The target is the bacterial FAD assembly factor SdhE.

Target sequence: MFDEASRKRLQWHSRRGMWELDMMLRPFFDACFDSLDPQRQLDFQRLLAREDQELFVWLMRRELCDDASLQPIIDDIVAYARERDEVNVRPI

Starting binder sequence: QKKGDEYFVVIADEKKGENLEDLLYIPILEIRKYKNFREGAKEIKKIAKEFKKKNPDYYRVRPYLVDKKELEELLALQ

Predicted structure:
């Protein structure tokens, strides 16, 4: 359960200062975090505790996460990013 | 691009995550003001390296490039 201050702090921690991560983490947080069930919200927090290079290889699908309990939230973030890229990048 | 915007590089101490509650805390170590976004962006990597080298006890120093509104939000979260 996240109060408003804790939610805003997580929003700040989603800013990694690395373009590839910021483009995936920040939009996901803004669009999806509040709709996640409590366990998935906790998993997002646990994911943000990991190092930038770990996040990079997992979110770019170069490696599987070493903690299987985090793979569902990683999959959710990647899925949202791919959906956004198809809508925003591909005009007809 | 915003009129009259001030830009800042905020250096935060992101403690090693032995405790998830530590991620709910963003201690500010330093704030530096710049005349525009480009100047802050040029300095951000250099500032983070310099700070970490001088203060090796900090696990991870994270620079943020922010405008004034964002800085005020971050300060309110202290």
């Amino acid at each position: 359960m996240f109060d408003e201050a804790s939610r805003k702090r997580l929003q700040w921690h989603s800013r990694r200062g690395m373009w590839e991560l910021d483009m995936m983490l920040r939009p996901f947080f803004d669009a999806c975090f509040d709709s996640l069930d409590p366990q998935r919200q906790l998993d997002f927090q646990r994911l943000l505790a990991r190092e930038d290079q770990e996040l990079f290889v997992w979110l770019m699908r170069r490696e599987l996460c070493d903690d299987a309990s985090l793979q569902p939230i990683i999959d959710d973030i990647v899925a949202y990013a791919r959906e956004r890229d198809e809508v925003n990048v591909r005009p007809i | 691009q915003k009129k009259g915007d001030e830009y800042f590089v905020v250096i935060a101490d992101e403690k090693k995550g032995e405790n998830l509650e530590d991620l709910l805390y963003i201690p500010i170590l330093e704030i530096r003001k710049y005349k525009n976004f480009r100047e802050g962006a040029k300095e951000i990597k250099k500032i983070a390296k310099e700070f970490k080298k001088k203060n090796p006890d900090y696990y991870r120093v994270r620079p943020y490039l922010v405008d004034k509104k964002e800085l005020e939000e971050l300060l309110a979260l202290q």

Every structure and outcome here is a computed prediction, not a laboratory measurement.

## Candidate 1: L75→E

Our calculations indicate that L75→E favors complex formation, so this candidate becomes the reference, the best design so far and the base for further edits. Neither side chain at this site in binder helix 3 makes steady contact with the target. Elsewhere, binder K16 gains a salt bridge to target E51, and binder Y64 a hydrogen bond to the backbone of target W12, so the benefit may be indirect.

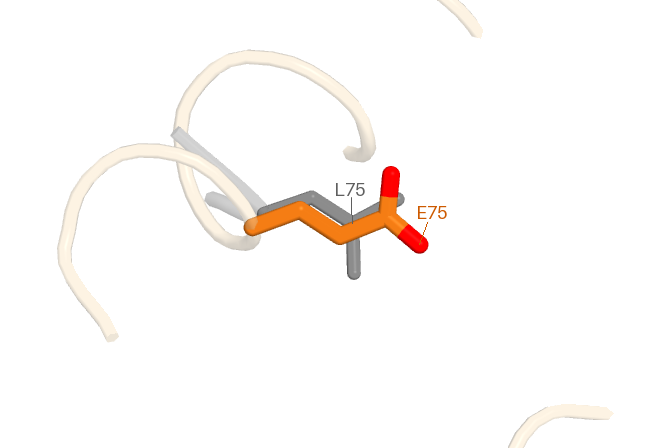
L75→E, with the old side chain gray and the new one orange; target residues, otherwise blue, are too distant to appear. The close-ups each come from a single predicted structure, whose polar contacts are dashed; a bond that most other predictions lack is treated as absent in the text.

## Candidate 2: R62→Q and V66→W

On this prediction, R62→Q with V66→W would make binding much weaker, and the reference stands. In strand 3, binder R62 pairs with target D52 and hydrogen-bonds to the backbone of target R16, while binder V66 rests against target W12. The edited binder cannot be placed reliably. Lost charge or added bulk could be responsible.

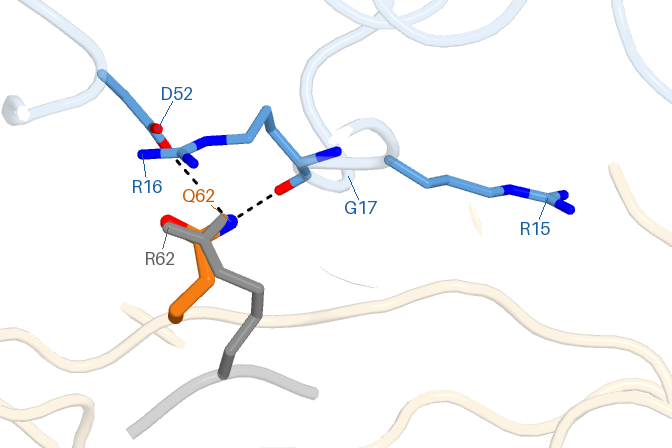
R62→Q beside target R15, R16, G17 and D52.

## Candidate 3: L65→Y

Predicted affinity falls sharply following L65→Y, and the edit is dropped. Binder L65, in strand 3, only grazes target R15, and the tyrosine version has no dependable binding arrangement. So slight a contact does not explain the loss.

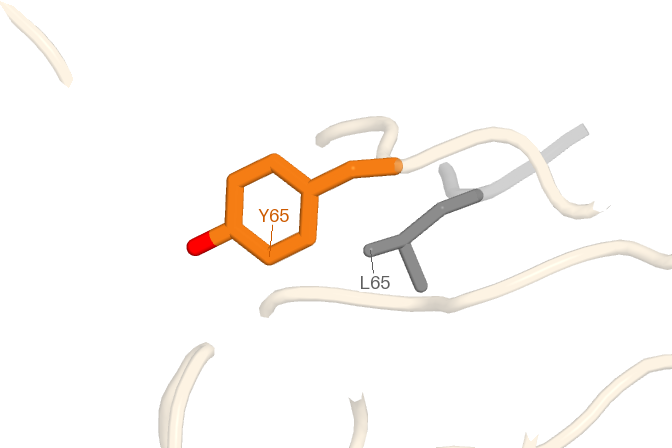
L65→Y, with no target residue near enough to draw.

## Candidate 4: K16→N and Y64→V

The computed verdict on K16→N with Y64→V is strongly detrimental, so neither is kept. In the reference, binder loop residue K16 pairs with target E51, and binder Y64 lies against target W12 and R15. No trustworthy complex emerges for the candidate. Asparagine lacks the charge, and valine lacks the ring and hydroxyl; either loss may matter.

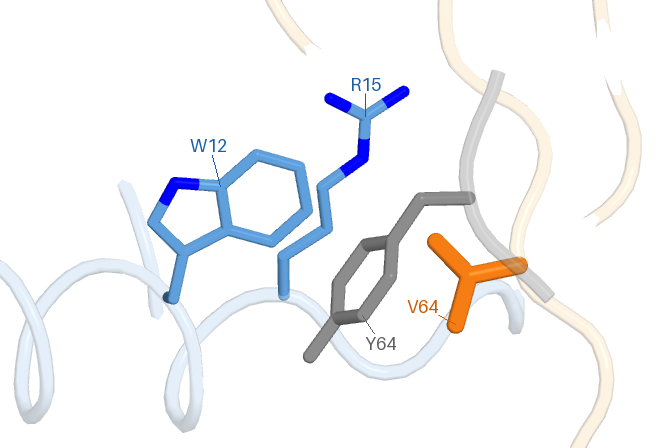
Y64→V beside target W12 and R15.

## Candidate 5: L24→P and L77→Y

For L24→P with L77→Y, the predicted outcome is a large loss of affinity, and the reference stays. Binder L24, in helix 1, contacts target R9, while binder L77, in helix 3, sits against target A5, K8 and R9. The new complex is too uncertain to read. Proline can disturb a helix and tyrosine may crowd a leucine's site, but the pair does not separate these possibilities.

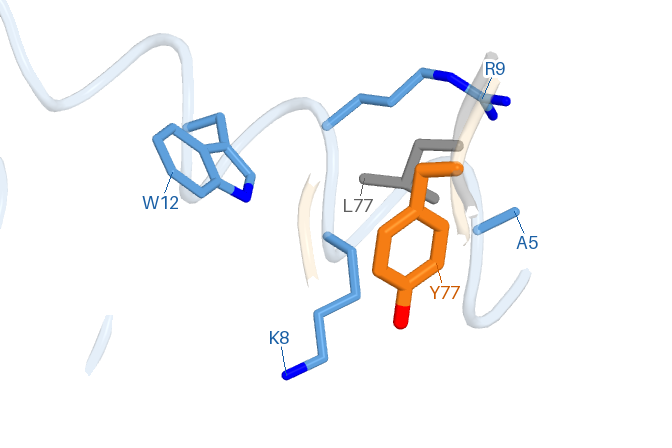
L77→Y beside target A5, K8, R9 and W12.

## Candidate 6: I26→N and R62→A

Combining I26→N with R62→A badly hurts modelled binding, and both are discarded. Binder loop residue I26 spans target R9, W12 and H13, whereas asparagine reaches only R9, adding a hydrogen bond there. Alanine at binder position 62 gives up the contacts with target R16 and D52. A few new contacts elsewhere apparently cannot compensate.

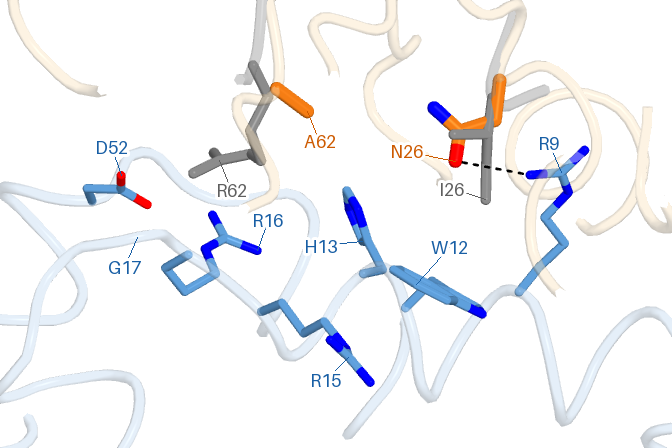
I26→N and R62→A among target residues including R9, W12, H13, R16 and D52.

## Candidate 7: L23→E and Y25→S

Our calculations indicate that L23→E with Y25→S favors the complex, and both join the reference. Binder position 23, in helix 1, keeps its backbone hydrogen bond to target H13, and loop position 25 only brushes the target before and after. Binder L20 gains contact with target L42, while binder K16 loses its salt bridge. These shifts do not clearly explain the gain.

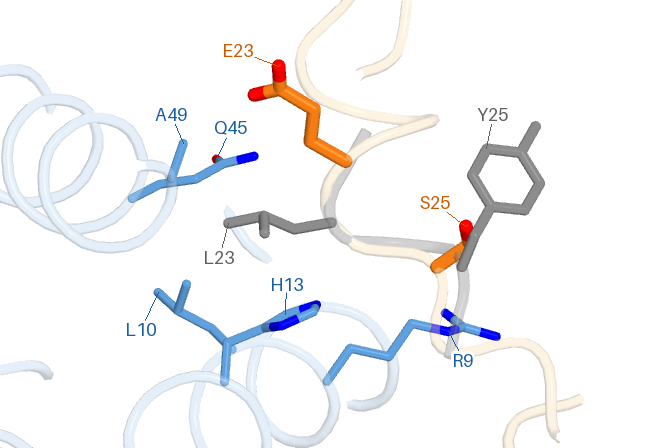
L23→E and Y25→S with target R9, L10, H13, Q45 and A49.

## Candidate 8: Y7→R and I44→K

On this prediction, Y7→R with I44→K would weaken binding, so the reference is unchanged. These sites, in binder strand 1 and helix 2, have no lasting target contact in either form. The effect seems indirect: some contacts appear elsewhere, but binder R60, L65 and E73 lose polar links to target E51, R15 and W12, respectively.

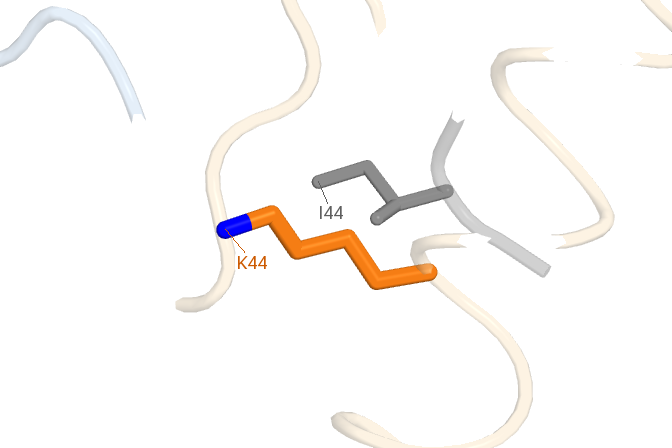
I44→K, with no target residue within drawing range.

## Candidate 9: L24→N and E70→Q

Expected affinity decreases following L24→N and E70→Q, and neither carries forward. Binder L24 nestles among target S6, R9, L10 and Q45; asparagine hydrogen-bonds to the target backbone but packs only against Q45. In helix 3, binder Q70 still touches target W12 but lacks the glutamate's salt bridge to target R15. Reduced packing and lost charge are both plausible causes.

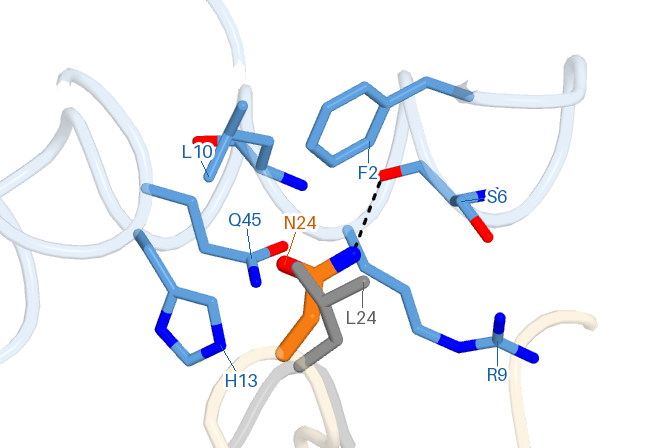
L24→N amid target F2, S6, R9, L10, H13 and Q45.

## Candidate 10: E23→P and L24→P

The computed effect of E23→P with L24→P is inconsequential, and the reference is retained. Both binder positions lose their backbone hydrogen bonds to target H13, but P24 fits against target F2, S6 and Q45, perhaps compensating through its nonpolar ring. This tolerance casts suspicion on L77→Y in candidate 5, although the surrounding sequence differs.

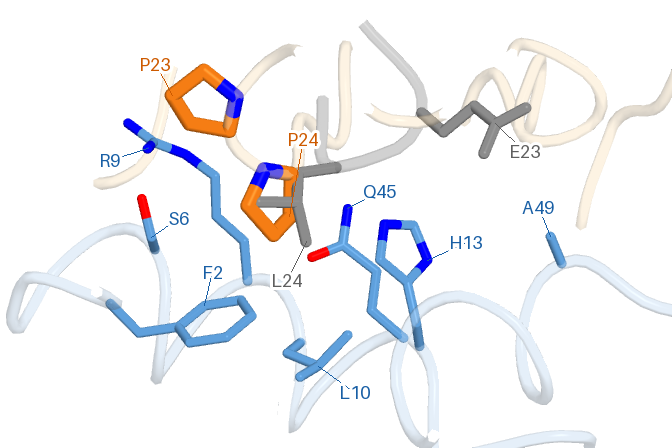
E23→P and L24→P with target residues including F2, S6, H13 and Q45.

## Candidate 11: Y59→K

For Y59→K, the prediction is essentially no change in affinity, and the edit is not adopted. Binder loop residue Y59 only skims target E51, and lysine finds no stable partner. Placing a positive charge near a negative one does not guarantee a salt bridge.

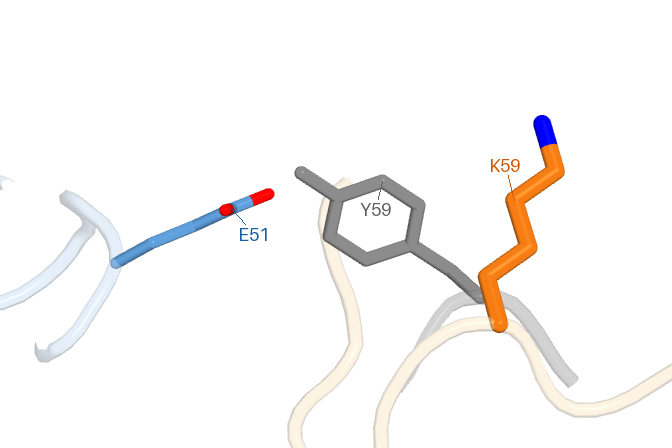
Y59→K near target E51.

## Candidate 12: I26→V and L74→F

Pairing I26→V with L74→F severely hurts predicted binding, leaving the reference in place. Binder I26 and helix 3 residue L74 both lean on target W12, and the candidate has no reliable placement. Both edits preserve hydrophobic character, which suggests that size and shape matter at one or both sites.

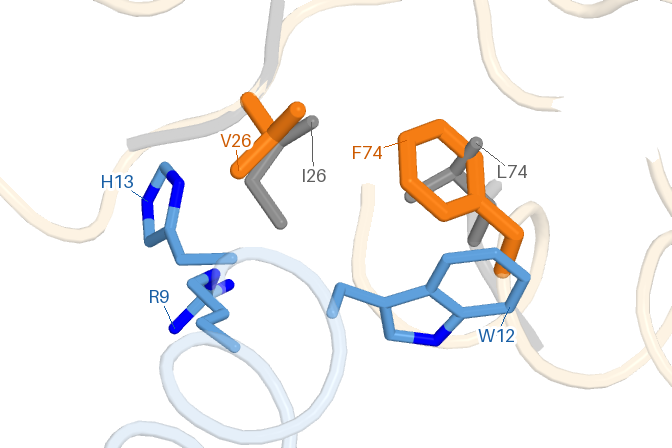
I26→V and L74→F around target R9, W12 and H13.

## Candidate 13: E23→D and R62→M

Our calculations indicate that E23→D with R62→M disfavors the complex, so both are set aside. Binder D23 loses the backbone hydrogen bond to target H13. Binder M62 still lies along target R16, but without the hydrogen bond or the salt bridge to target D52. That retained packing may be why the loss is milder than with glutamine or alanine, though each has a different companion edit.

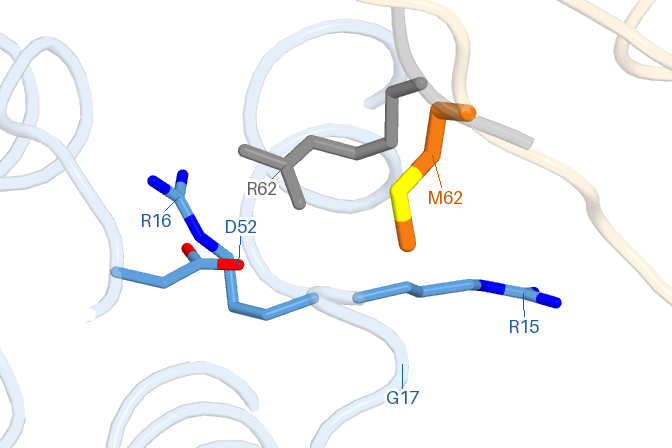
R62→M beside target R15, R16, G17 and D52.

## Candidate 14: E23→L and L24→F

On this prediction, E23→L with L24→F would make binding far weaker, and the reference holds. Both new binder residues touch only target Q45. Their backbone hydrogen bonds to target H13 disappear, as does the packing against target S6, R9 and L10. Phenylalanine may be too bulky to sit where leucine does.

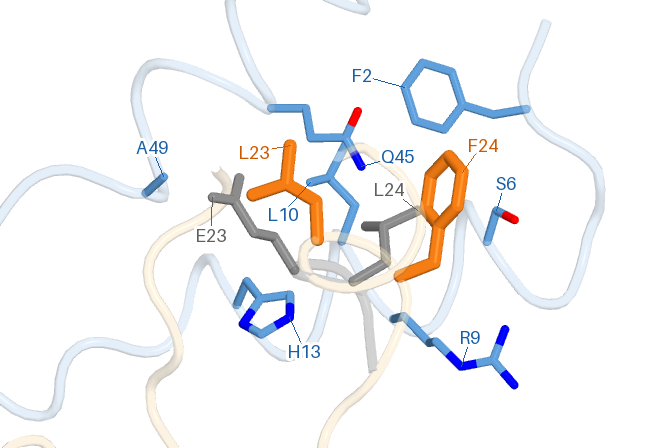
E23→L and L24→F with target residues including S6, R9, L10, H13 and Q45.

## Candidate 15: L24→G and Y64→F

Modelled affinity drops steeply following L24→G and Y64→F, and both are rejected. Binder G24 keeps the backbone hydrogen bond to target H13 but has no side chain to pack. Binder F64 stays against target W12 and R15 but, lacking the hydroxyl, loses the hydrogen bond to the W12 backbone. Either subtraction could be costly.

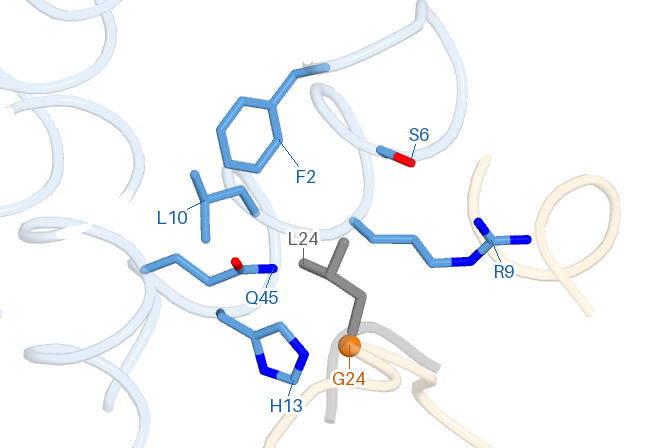
L24→G amid target F2, S6, R9, L10, H13 and Q45.

## Candidate 16: E14→I and K69→D

The computed verdict on E14→I with K69→D is beneficial, and this becomes the reference. Before and after, binder loop position 14 only grazes the target, and position 69 in helix 3 makes no steady contact. Elsewhere, binder E23 and R62 gain hydrogen bonds to target Q45 and H13, respectively, while binder L20 and I26 lose some packing. The benefit may be indirect, and neither edit can take sole credit.

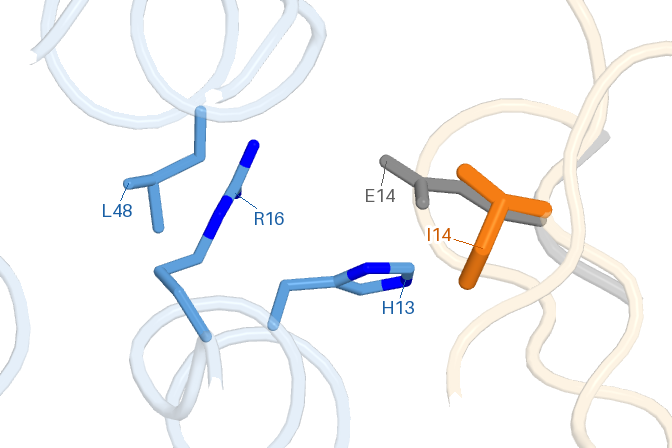
E14→I near target H13, R16 and L48.

## The resulting design

Candidate 16 is the best overall, with much stronger predicted binding than the start. It carries E14→I, L23→E, Y25→S, K69→D and L75→E.

Final binder sequence: QKKGDEYFVVIADIKKGENLEDELSIPILEIRKYKNFREGAKEIKKIAKEFKKKNPDYYRVRPYLVDKDELEELEALQ

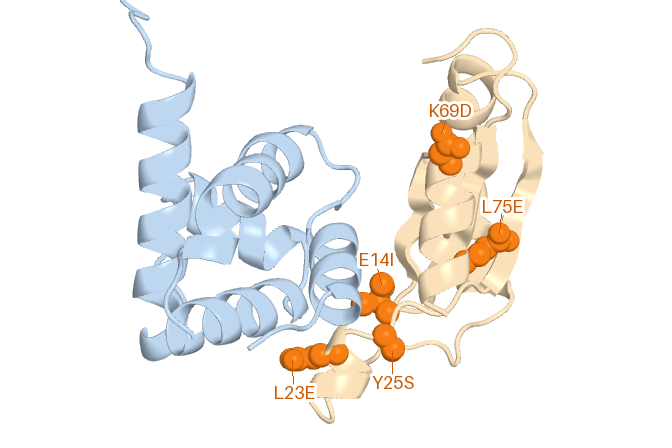
The final complex, with the target pale blue, the binder pale orange and side chains that differ from the start as orange spheres.

## What SdhE wants from a binder

The predictions favor surrounding target W12 with binder Y64, V66 and L74, bordered by glutamates: E73 hydrogen-bonds to that tryptophan, and E70 pairs with target R15. Tyrosine at 64 supplies both a ring and a hydrogen bond. Nearby, they favor aliphatic side chains, with binder I26 against target H13, binder L77 against target A5, K8 and R9, and binder L20 against target L42. Binder position 24 appears to suit a medium-sized nonpolar residue, with leucine retained and proline tolerated in one pairing.

The favored polar contacts link binder E23 to target H13 and Q45, binder R60 to target E51, and binder R62 to target H13 as it lies along target R16. Every candidate replacing R62 fares worse, despite the neighboring like charge.

The predictions argue against tyrosine at binder position 65. Less certainly, because the edits come in pairs, they discourage larger aromatics at 24, 66, 74 and 77, smaller residues at 26 and 64, and glycine or asparagine at 24. The predicted gains come from editing the margins of the interface, or beyond them, while preserving its central side chains.